The starting design is a 69-residue minibinder that lays its second and third helices against a mostly helical surface of bacteriohemerythrin from Prolixibacteraceae. All structures and binding effects here are predictions from scoring modelled interfaces, not measurements.

Target sequence: MKDLNWKNQYSVGVFEIDAEHRIFLKTIKKIYHAFESEMDDEIIRLLLEELYKYADFHFTSEENVMLMNDYPDYKSHKKQHDELIQTLANTINFLDVKKINKEQLINFLVHWFKEHTASIDLKLGTYLKESKASHLLENY

Starting binder: MEELFKRIEELLDEIEELSKELGEEEVYFIYRNNYKGLRQKAKDDEEEVKNFLKYLEFVVERQKEEIAQ

Structure prediction before any mutation:
């Protein structure tokens, strides 16, 4: 069984981002469970669309935080968000649920989640924490 | 249209090679599976094929940037 439980190593140190990442991972877990339960192909498609919509919301939220805090790597970070959104859209549009290797699809989603949180979002989280510490020091 | 498909297939080959360098060979299949779906559902839709081509160019660009880091 694929281990889709939250792990402390996924935390980027920013409460709101971590909360959204937990929901993102849970949405992937719902898709995995639907495959394991051999749910109808239409349910699988609806769950993928749910993931797409949640990813779109989550990326918008992160991008707003980046802009509100003058994040220097905003453009590079947004490019990665835009790529995943397009990959999900293409998958939903062109999916043949009967022909897709379900394990490979889950591996893609989990791989993306781990890489995104471990590198790009961790960098954002570090920037935000350092900005708060710098602000507190200036006020002292 | 055949030139567009040939270009897409060249990009998919490049993506596979770059994916091996990045340790992403386990997840490369998503791009090729989506291309198969494009061919089945939208092969006569030139705008959709061009959009898919642009998307793969974006993927290659990202992979090259990651390798250069």
């Amino acid at each position: 069984m694929k281990d889709l439980n939250w792990k402390n190593q996924y935390s980027v140190g920013v409460f709101e981002i971590d909360a959204e990442h937990r929901i993102f991972l849970k949405t992937i877990k719902k898709i995995y469970h639907a495959f394991e339960s051999e749910m109808d192909d239409e349910i699988i498609r609806l769950l993928l669309e749910e993931l797409y919509k949640y990813a779109d919301f989550h990326f918008t939220s992160e991008e707003n935080v980046m802009l509100m805090n003058d994040y220097p790597d905003y453009k590079s970070h947004k490019k990665q968000h835009d790529e995943l959104i397009q990959t999900l859209a293409n998958t939903i549009n062109f999916l043949d649920v009967k022909k897709i290797n379900k394990e490979q699809l889950i591996n893609f989603l989990v791989h993306w989640f781990k890489e995104h949180t471990a590198s790009i979002d961790l960098k954002l989280g570090t920037y935000l924490k350092e900005s708060k510490a710098s602000h507190l020091l200036e006020n002292y | 249209m055949e030139e567009l498909f040939k270009r897409i297939e060249e990009l998919l080959d490049e993506i596979e090679e770059l994916s091996k360098e990045l340790g992403e060979e386990e997840v490369y299949f998503i791009y090729r599976n989506n291309y198969k779906g494009l061919r089945q559902k939208a092969k006569d839709d030139e705008e959709e094929v061009k959009n898919f081509l642009k998307y793969l160019e974006f993927v290659v660009e990202r992979q090259k940037e990651e390798i250069a880091q």

On binder helix 2, Val27 and Ile30 cover target Phe108, Asn34 hydrogen-bonds to target Thr91, and Leu38 rests on target Phe94. On helix 3, Phe52, Tyr55 and Phe58 line the target stretch from Lys79 to Asn90, while Glu61 and Arg62 form salt bridges with target Lys79 and Glu83, respectively. Swaps always refer to the binder, and each round is compared with the parent sequence, the best design up to that point.

The first round combines Asn33→Gln, Lys43→Pro and Tyr55→Phe. Asn33 grazes target Ile100, loop residue Lys43 has no stable partner, and Tyr55 lies against target Gln86 and Thr87, hydrogen-bonding to the latter. The set is predicted to be severely damaging, and no reliable pose emerges. Proline may strain the loop, but no swap can be singled out.

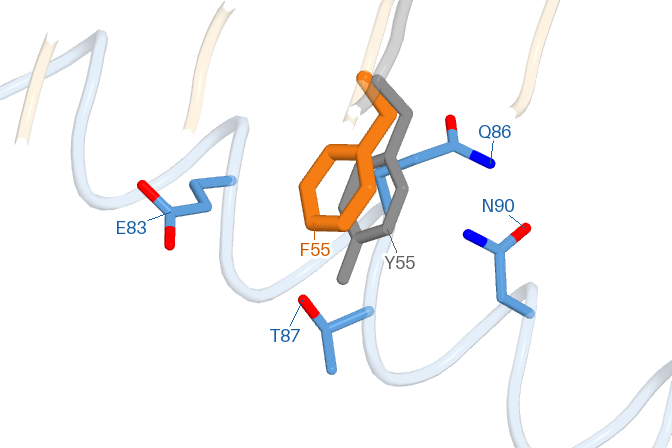
Tyr55→Phe overlaid on the parent pose near target Gln86 and Thr87, with the old side chain gray, the new one orange and target residues blue. These views use one predicted model apiece and draw its polar contacts as dashes; the discussion ignores those that don't recur across predictions.

Round 2 makes Asn33→Gln, Gln40→Glu and Glu65→Asp, where the old residues only brush target Ile100, Asp96/Lys99 and Lys79, respectively. The variant outperforms in silico and becomes the parent sequence. Gln33 packs against Ile100 and hydrogen-bonds to the target's Asn101 backbone. Glu40 pairs with Lys99, despite the like-charged Asp96 nearby, and Asp65 pairs with Lys79. Binder Tyr31 also gains a hydrogen bond to target Glu83. Longer reach and complementary charge plausibly share the credit.

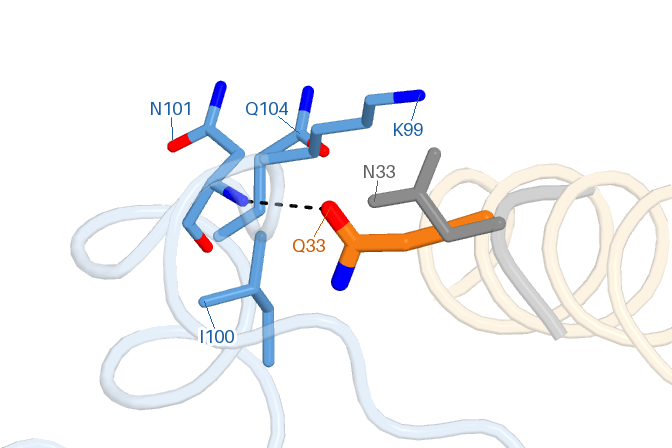
Asn33→Gln beside target Ile100, Asn101 and Gln104.

Round 3 tries Glu26→Pro, at a helix 2 position with no lasting target contact. It is predicted to be harmless, with no real gain, so the parent sequence stays. Proline finds no partner either, and small contact changes elsewhere appear to cancel.

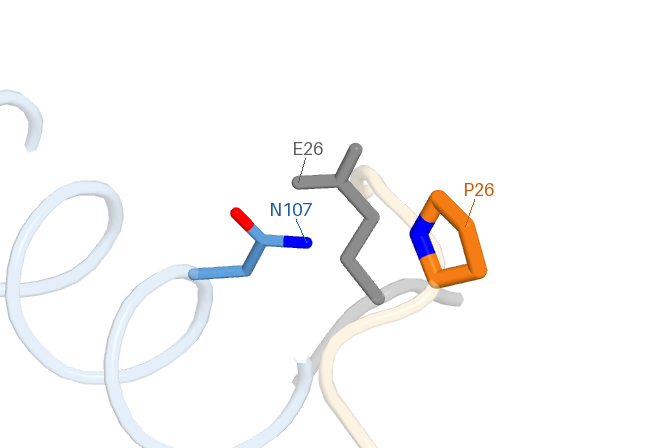
Glu26→Pro near target Asn107.

In round 4, Ala42→Tyr and Glu48→Ala accompany Tyr55→Phe. Ala42 and Glu48 skim target Phe94, and Tyr55 bonds to target Thr87. The calculation strongly disfavors the combination and gives no dependable pose. A bulky ring may crowd the loop at 42, though this is not isolated.

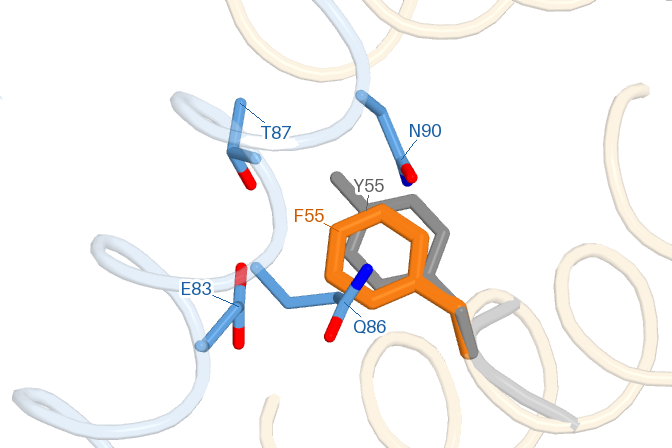
Tyr55→Phe superimposed on the parent pose by target Gln86 and Thr87.

Round 5 joins Glu40→Arg and Glu48→Arg with Tyr55→Phe. Glu40 pairs with target Lys99, Glu48 sits at the edge of target Asn93 and Phe94, and Tyr55 contacts target Gln86 and Thr87. The modelled interaction gets much weaker. The binder docks differently, with Phe55 on target Ile43, Leu46 and Leu47 and neither arginine engaged. Reversing the charge opposite Lys99 may help dislodge it.

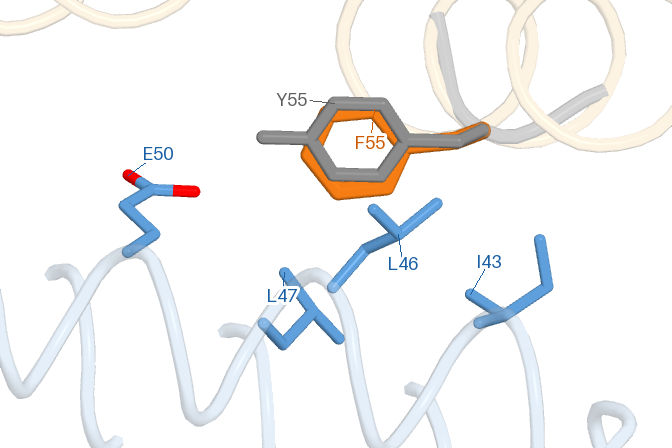
Tyr55→Phe near target Ile43, Leu46 and Leu47, with the old binder overlaid on the new pose.

Round 6 introduces Glu26→Pro, Val27→Glu and Tyr31→Trp. Glu26 is unengaged, Val27 covers target Phe108 and His111, and Tyr31 hydrogen-bonds to target Glu83. The trio is predicted to be advantageous and is carried forward. Pro26 now rests on Phe108 and His111, Glu27 keeps the Phe108 contact while hydrogen-bonding to His111, and Trp31 bonds to target Thr87. The binder's Gly23 backbone also reaches His111, and its Ile30 moves from Thr87 to target Leu105. Since proline alone changed little, any benefit from it probably depends on its new neighbors.

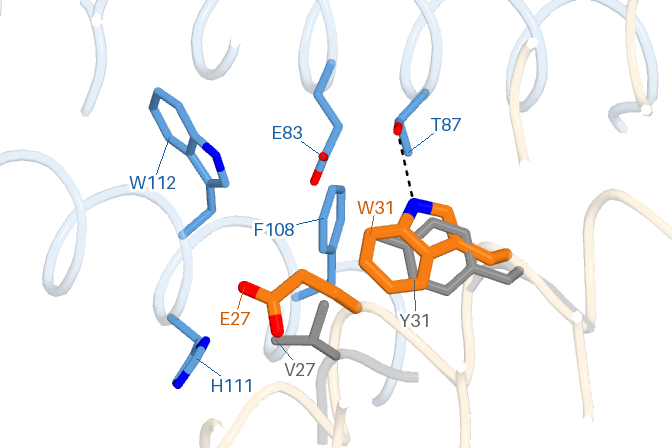
Val27→Glu and Tyr31→Trp facing target Glu83, Thr87, Phe108 and His111.

Round 7 is Phe29→Ala, removing a ring that leans on target Asn101 and Gln104. The swap is predicted to be tolerated but no improvement, and is not kept. Alanine still touches Gln104, as binder Ile30 now does, suggesting that the ring is dispensable.

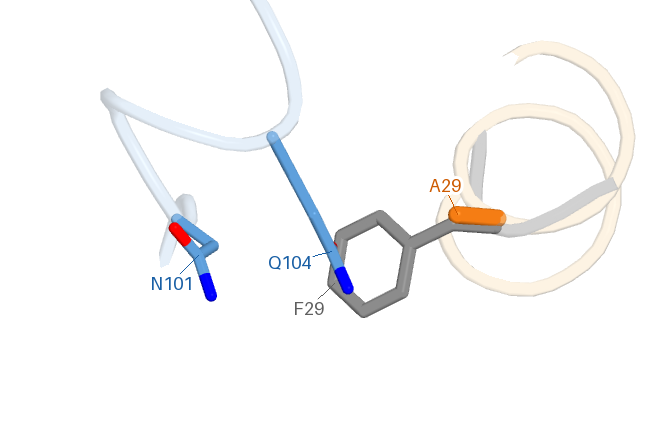
Phe29→Ala next to target Asn101 and Gln104.

Round 8 brings Glu27→Asp, Leu38→Tyr and Phe52→Asn. Glu27 engages target Phe108 and His111, Leu38 meets target Phe94, and Phe52 spans target Asn90 and Phe94. This variant underperforms badly in silico, with no trustworthy pose. Altering both hydrophobic partners of Phe94 is a possible cause, as is the shorter reach of aspartate.

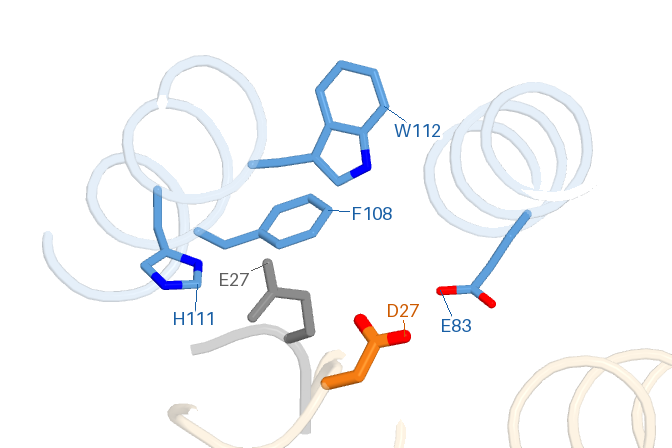
Glu27→Asp placed on the parent pose near target Phe108 and His111.

Round 9 tests Asn51→Lys, a helix 3 site that makes no consistent target contact. It is predicted to be very harmful. Lysine makes none either, so the contacts leave the loss unexplained.

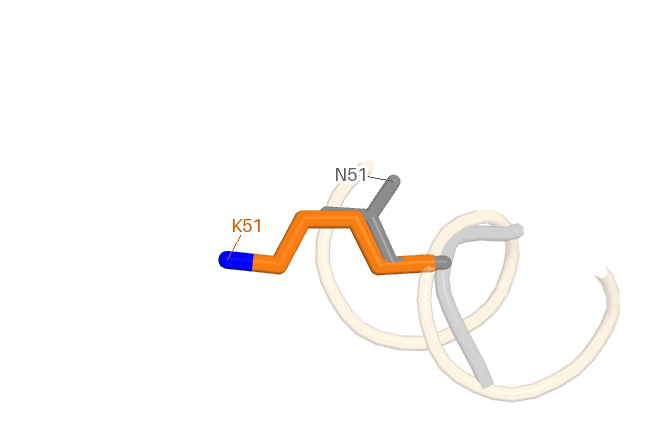
Asn51→Lys, with no target residue close enough to draw.

Round 10, Trp31→Tyr, replaces the indole that hydrogen-bonds to target Thr87. The modelled interaction gets weaker. Tyrosine bonds to target Glu83 instead, while binder Pro26 leaves target Phe108 and binder Ile30 slips from target Leu105 back to Thr87. This lone reversal supports a role for tryptophan, probably in seating helix 2.

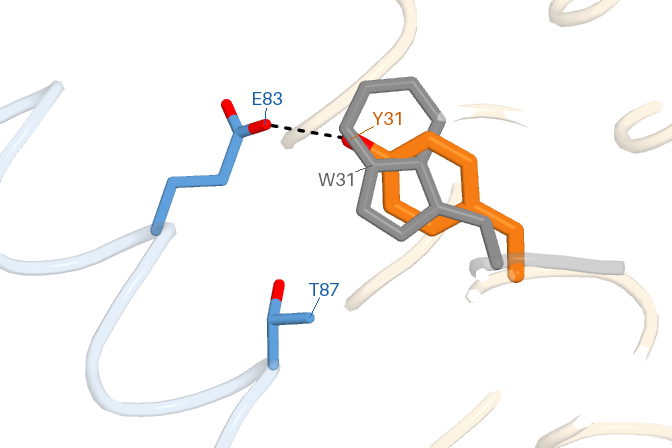
Trp31→Tyr beside target Glu83 and Thr87.

Round 11 combines Glu27→Ala, Gln33→Arg and Asn34→Tyr. Glu27 bonds to target His111, Gln33 now just skirts target Ile100 and Asn101, and Asn34 fits against target Asn90 and Thr91, bonding to the latter. The set is heavily disfavored by the calculation, which cannot place the binder reliably. Lost hydrogen bonds and added bulk could both contribute.

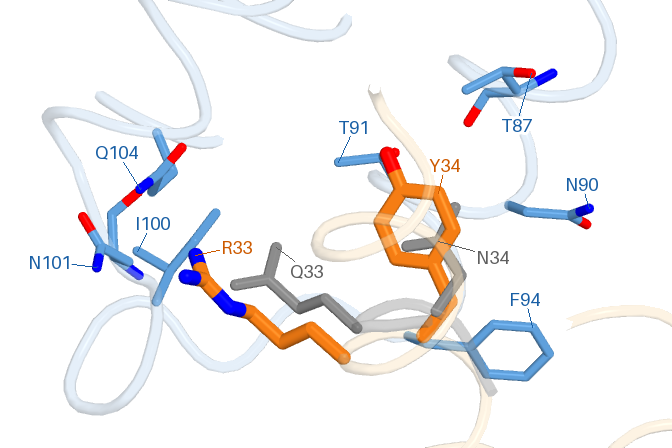
Asn34→Tyr and Gln33→Arg overlaid on the parent pose near target Asn90, Thr91, Ile100 and Asn101.

In round 12, Glu24→Arg alters a residue in marginal contact with target His111. The variant underperforms in silico. Arginine packs against His111 and target Glu115, but the binder loses its Gly23 backbone bond to His111, along with Pro26 and Ile30 packing on target Phe108 and Leu105. The new contacts seem to displace more useful ones.

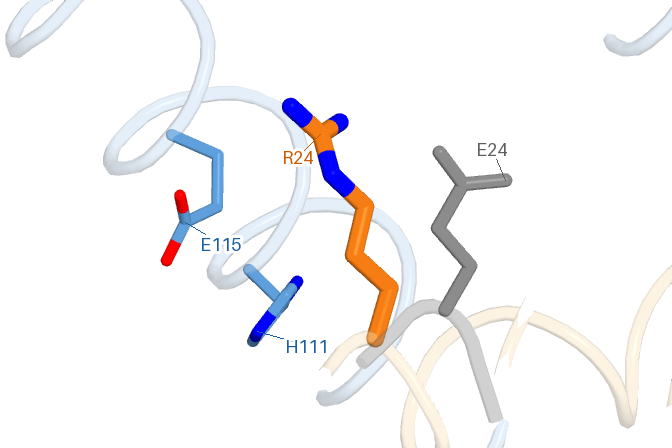
Glu24→Arg by target His111 and Glu115.

Round 13 makes Glu27→Lys, Asn34→Thr and Leu38→Ile. Glu27 and Asn34 hydrogen-bond to target His111 and Thr91, respectively, and Leu38 lies on target Phe94. Together the swaps are predicted to be highly damaging. All the new side chains still pack against the target, but those hydrogen bonds vanish, as does the salt bridge from binder Glu40 to target Lys99. Packing apparently cannot replace these polar contacts.

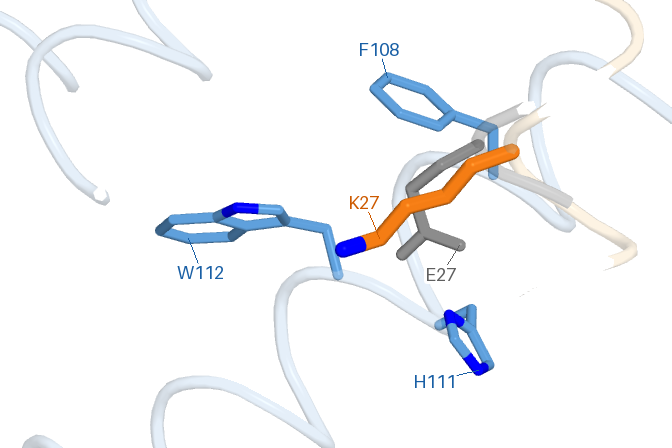
Glu27→Lys near target Phe108, His111 and Trp112.

Round 14 applies Trp31→Ser, Ala42→Tyr and Tyr55→Gln. Both aromatics bond to target Thr87, Tyr55 also covers target Gln86 and Asn90, and Ala42 grazes target Phe94. The modelled interaction weakens sharply, leaving no credible pose. Stripping the rings from around Thr87 is a plausible reason, although Tyr42 may also matter.

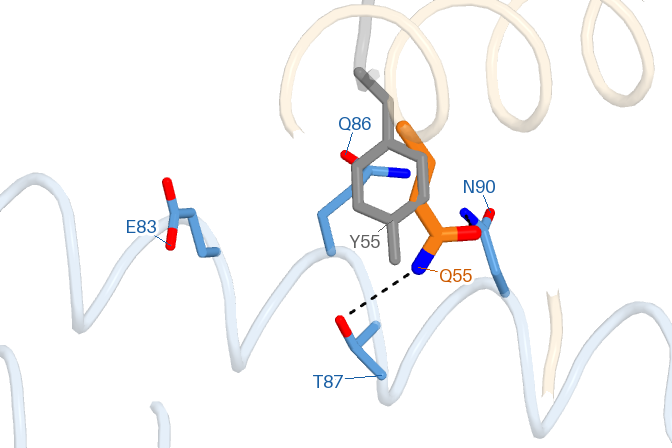
Tyr55→Gln opposite target Gln86, Thr87 and Asn90.

Round 15 groups Phe29→Leu, Ala42→Gly and Tyr55→Phe. Phe29 touches target Asn101 and Gln104, Ala42 borders target Phe94, and Tyr55 sits over target Gln86, Thr87 and Asn90. The result is predicted to be markedly harmful. The pose shifts, none of the new residues holds a contact, and binder Gly23 and Pro26 release target His111. Because position 29 accepted alanine, a loop loosened by glycine is one suspect.

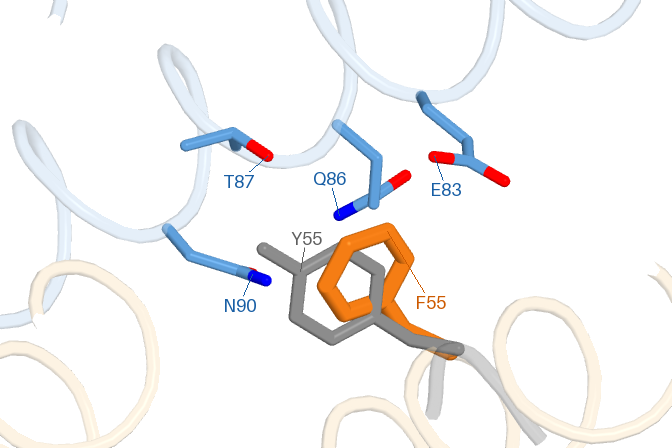
Tyr55→Phe near target Glu83, Gln86 and Thr87.

Round 16 makes Tyr55→Phe alone, deleting the hydroxyl from the residue that bonds to target Thr87. The swap is favored by the calculation and joins the parent sequence. Phe55 packs against target Glu83, Gln86 and Thr87. Binder Trp31 gains packing on Glu83 and Thr87, and binder Gln33 bonds to target Gln104, though some packing on target Thr91 and Phe94 is lost. With Trp31 already bonded to Thr87, the hydroxyl may be redundant, and its removal may let the rings settle closer. The earlier losses involving Phe55 therefore probably reflect its companion swaps or a different parent.

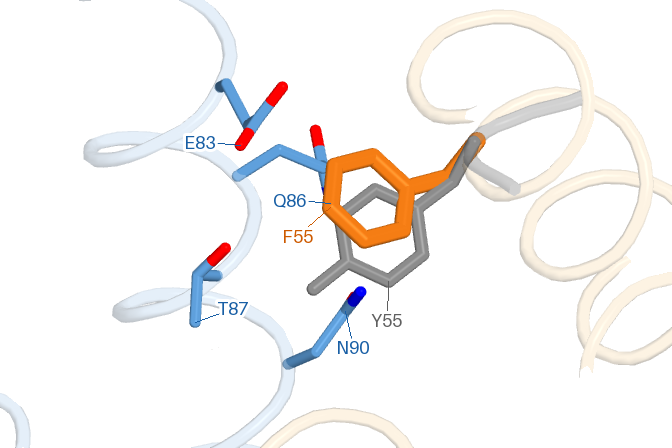
Tyr55→Phe against target Glu83, Gln86 and Thr87.

Round 17 tries Glu27→Leu, Phe55→Ile and Phe58→Ala. Glu27 engages target Phe108 and His111, Phe55 covers target Glu83, Gln86 and Thr87, and Phe58 lies on target Lys79 and Glu83. The variant underperforms by a wide margin in silico. Leu27 keeps only Phe108, Ile55 keeps only Gln86, and Ala58 loses touch. Reduced aromatic coverage and the missing His111 bond are both likely contributors.

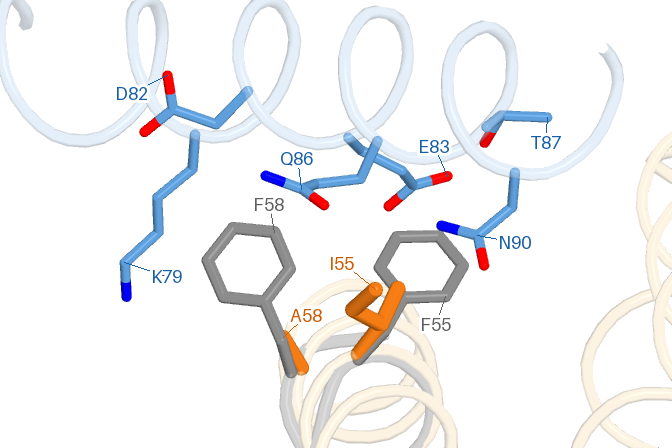
Phe55→Ile and Phe58→Ala facing target Lys79, Glu83, Gln86 and Thr87.

The best design is that of round 16, which carries Glu26→Pro, Val27→Glu, Tyr31→Trp, Asn33→Gln, Gln40→Glu, Tyr55→Phe and Glu65→Asp. It far outperforms the starting design in silico, and its interface is predicted with confidence.

Final binder: MEELFKRIEELLDEIEELSKELGEEPEYFIWRQNYKGLREKAKDDEEEVKNFLKFLEFVVERQKDEIAQ

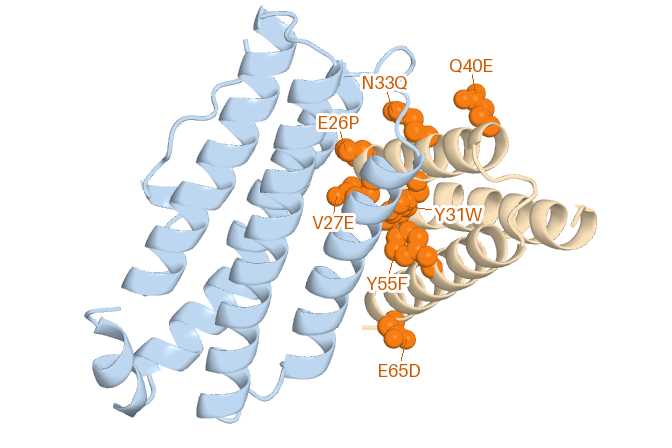
The final complex, with the target pale blue, the binder pale orange and side chains that differ from the start shown as orange spheres.

Against this target, the predictions favor aromatic coverage of the Lys79 to Asn90 stretch. Single swaps support tryptophan at binder position 31 and, alongside it, phenylalanine at 55, each over tyrosine. The other preferences rest on grouped swaps or retained contacts. They are Phe52 and Phe58 flanking that core, Pro26 and Ile30 on target Phe108, and Leu38 on target Phe94. Around this packing, the models favor side chains able to hydrogen-bond: Glu27 to target His111, Gln33 to target Asn101 and Gln104, and Asn34 to target Thr91. Binder Arg62 and Asp65 complement target Glu83 and Lys79. Position 29 can be small, and the salt bridge from Glu40 does not persist in the final model. The calculations argue against arginine at 24 and lysine at 51 and, less specifically, against combinations that shrink the core aromatics, remove the polar bonds at 27 and 34, or alter the loop at 42 and 43.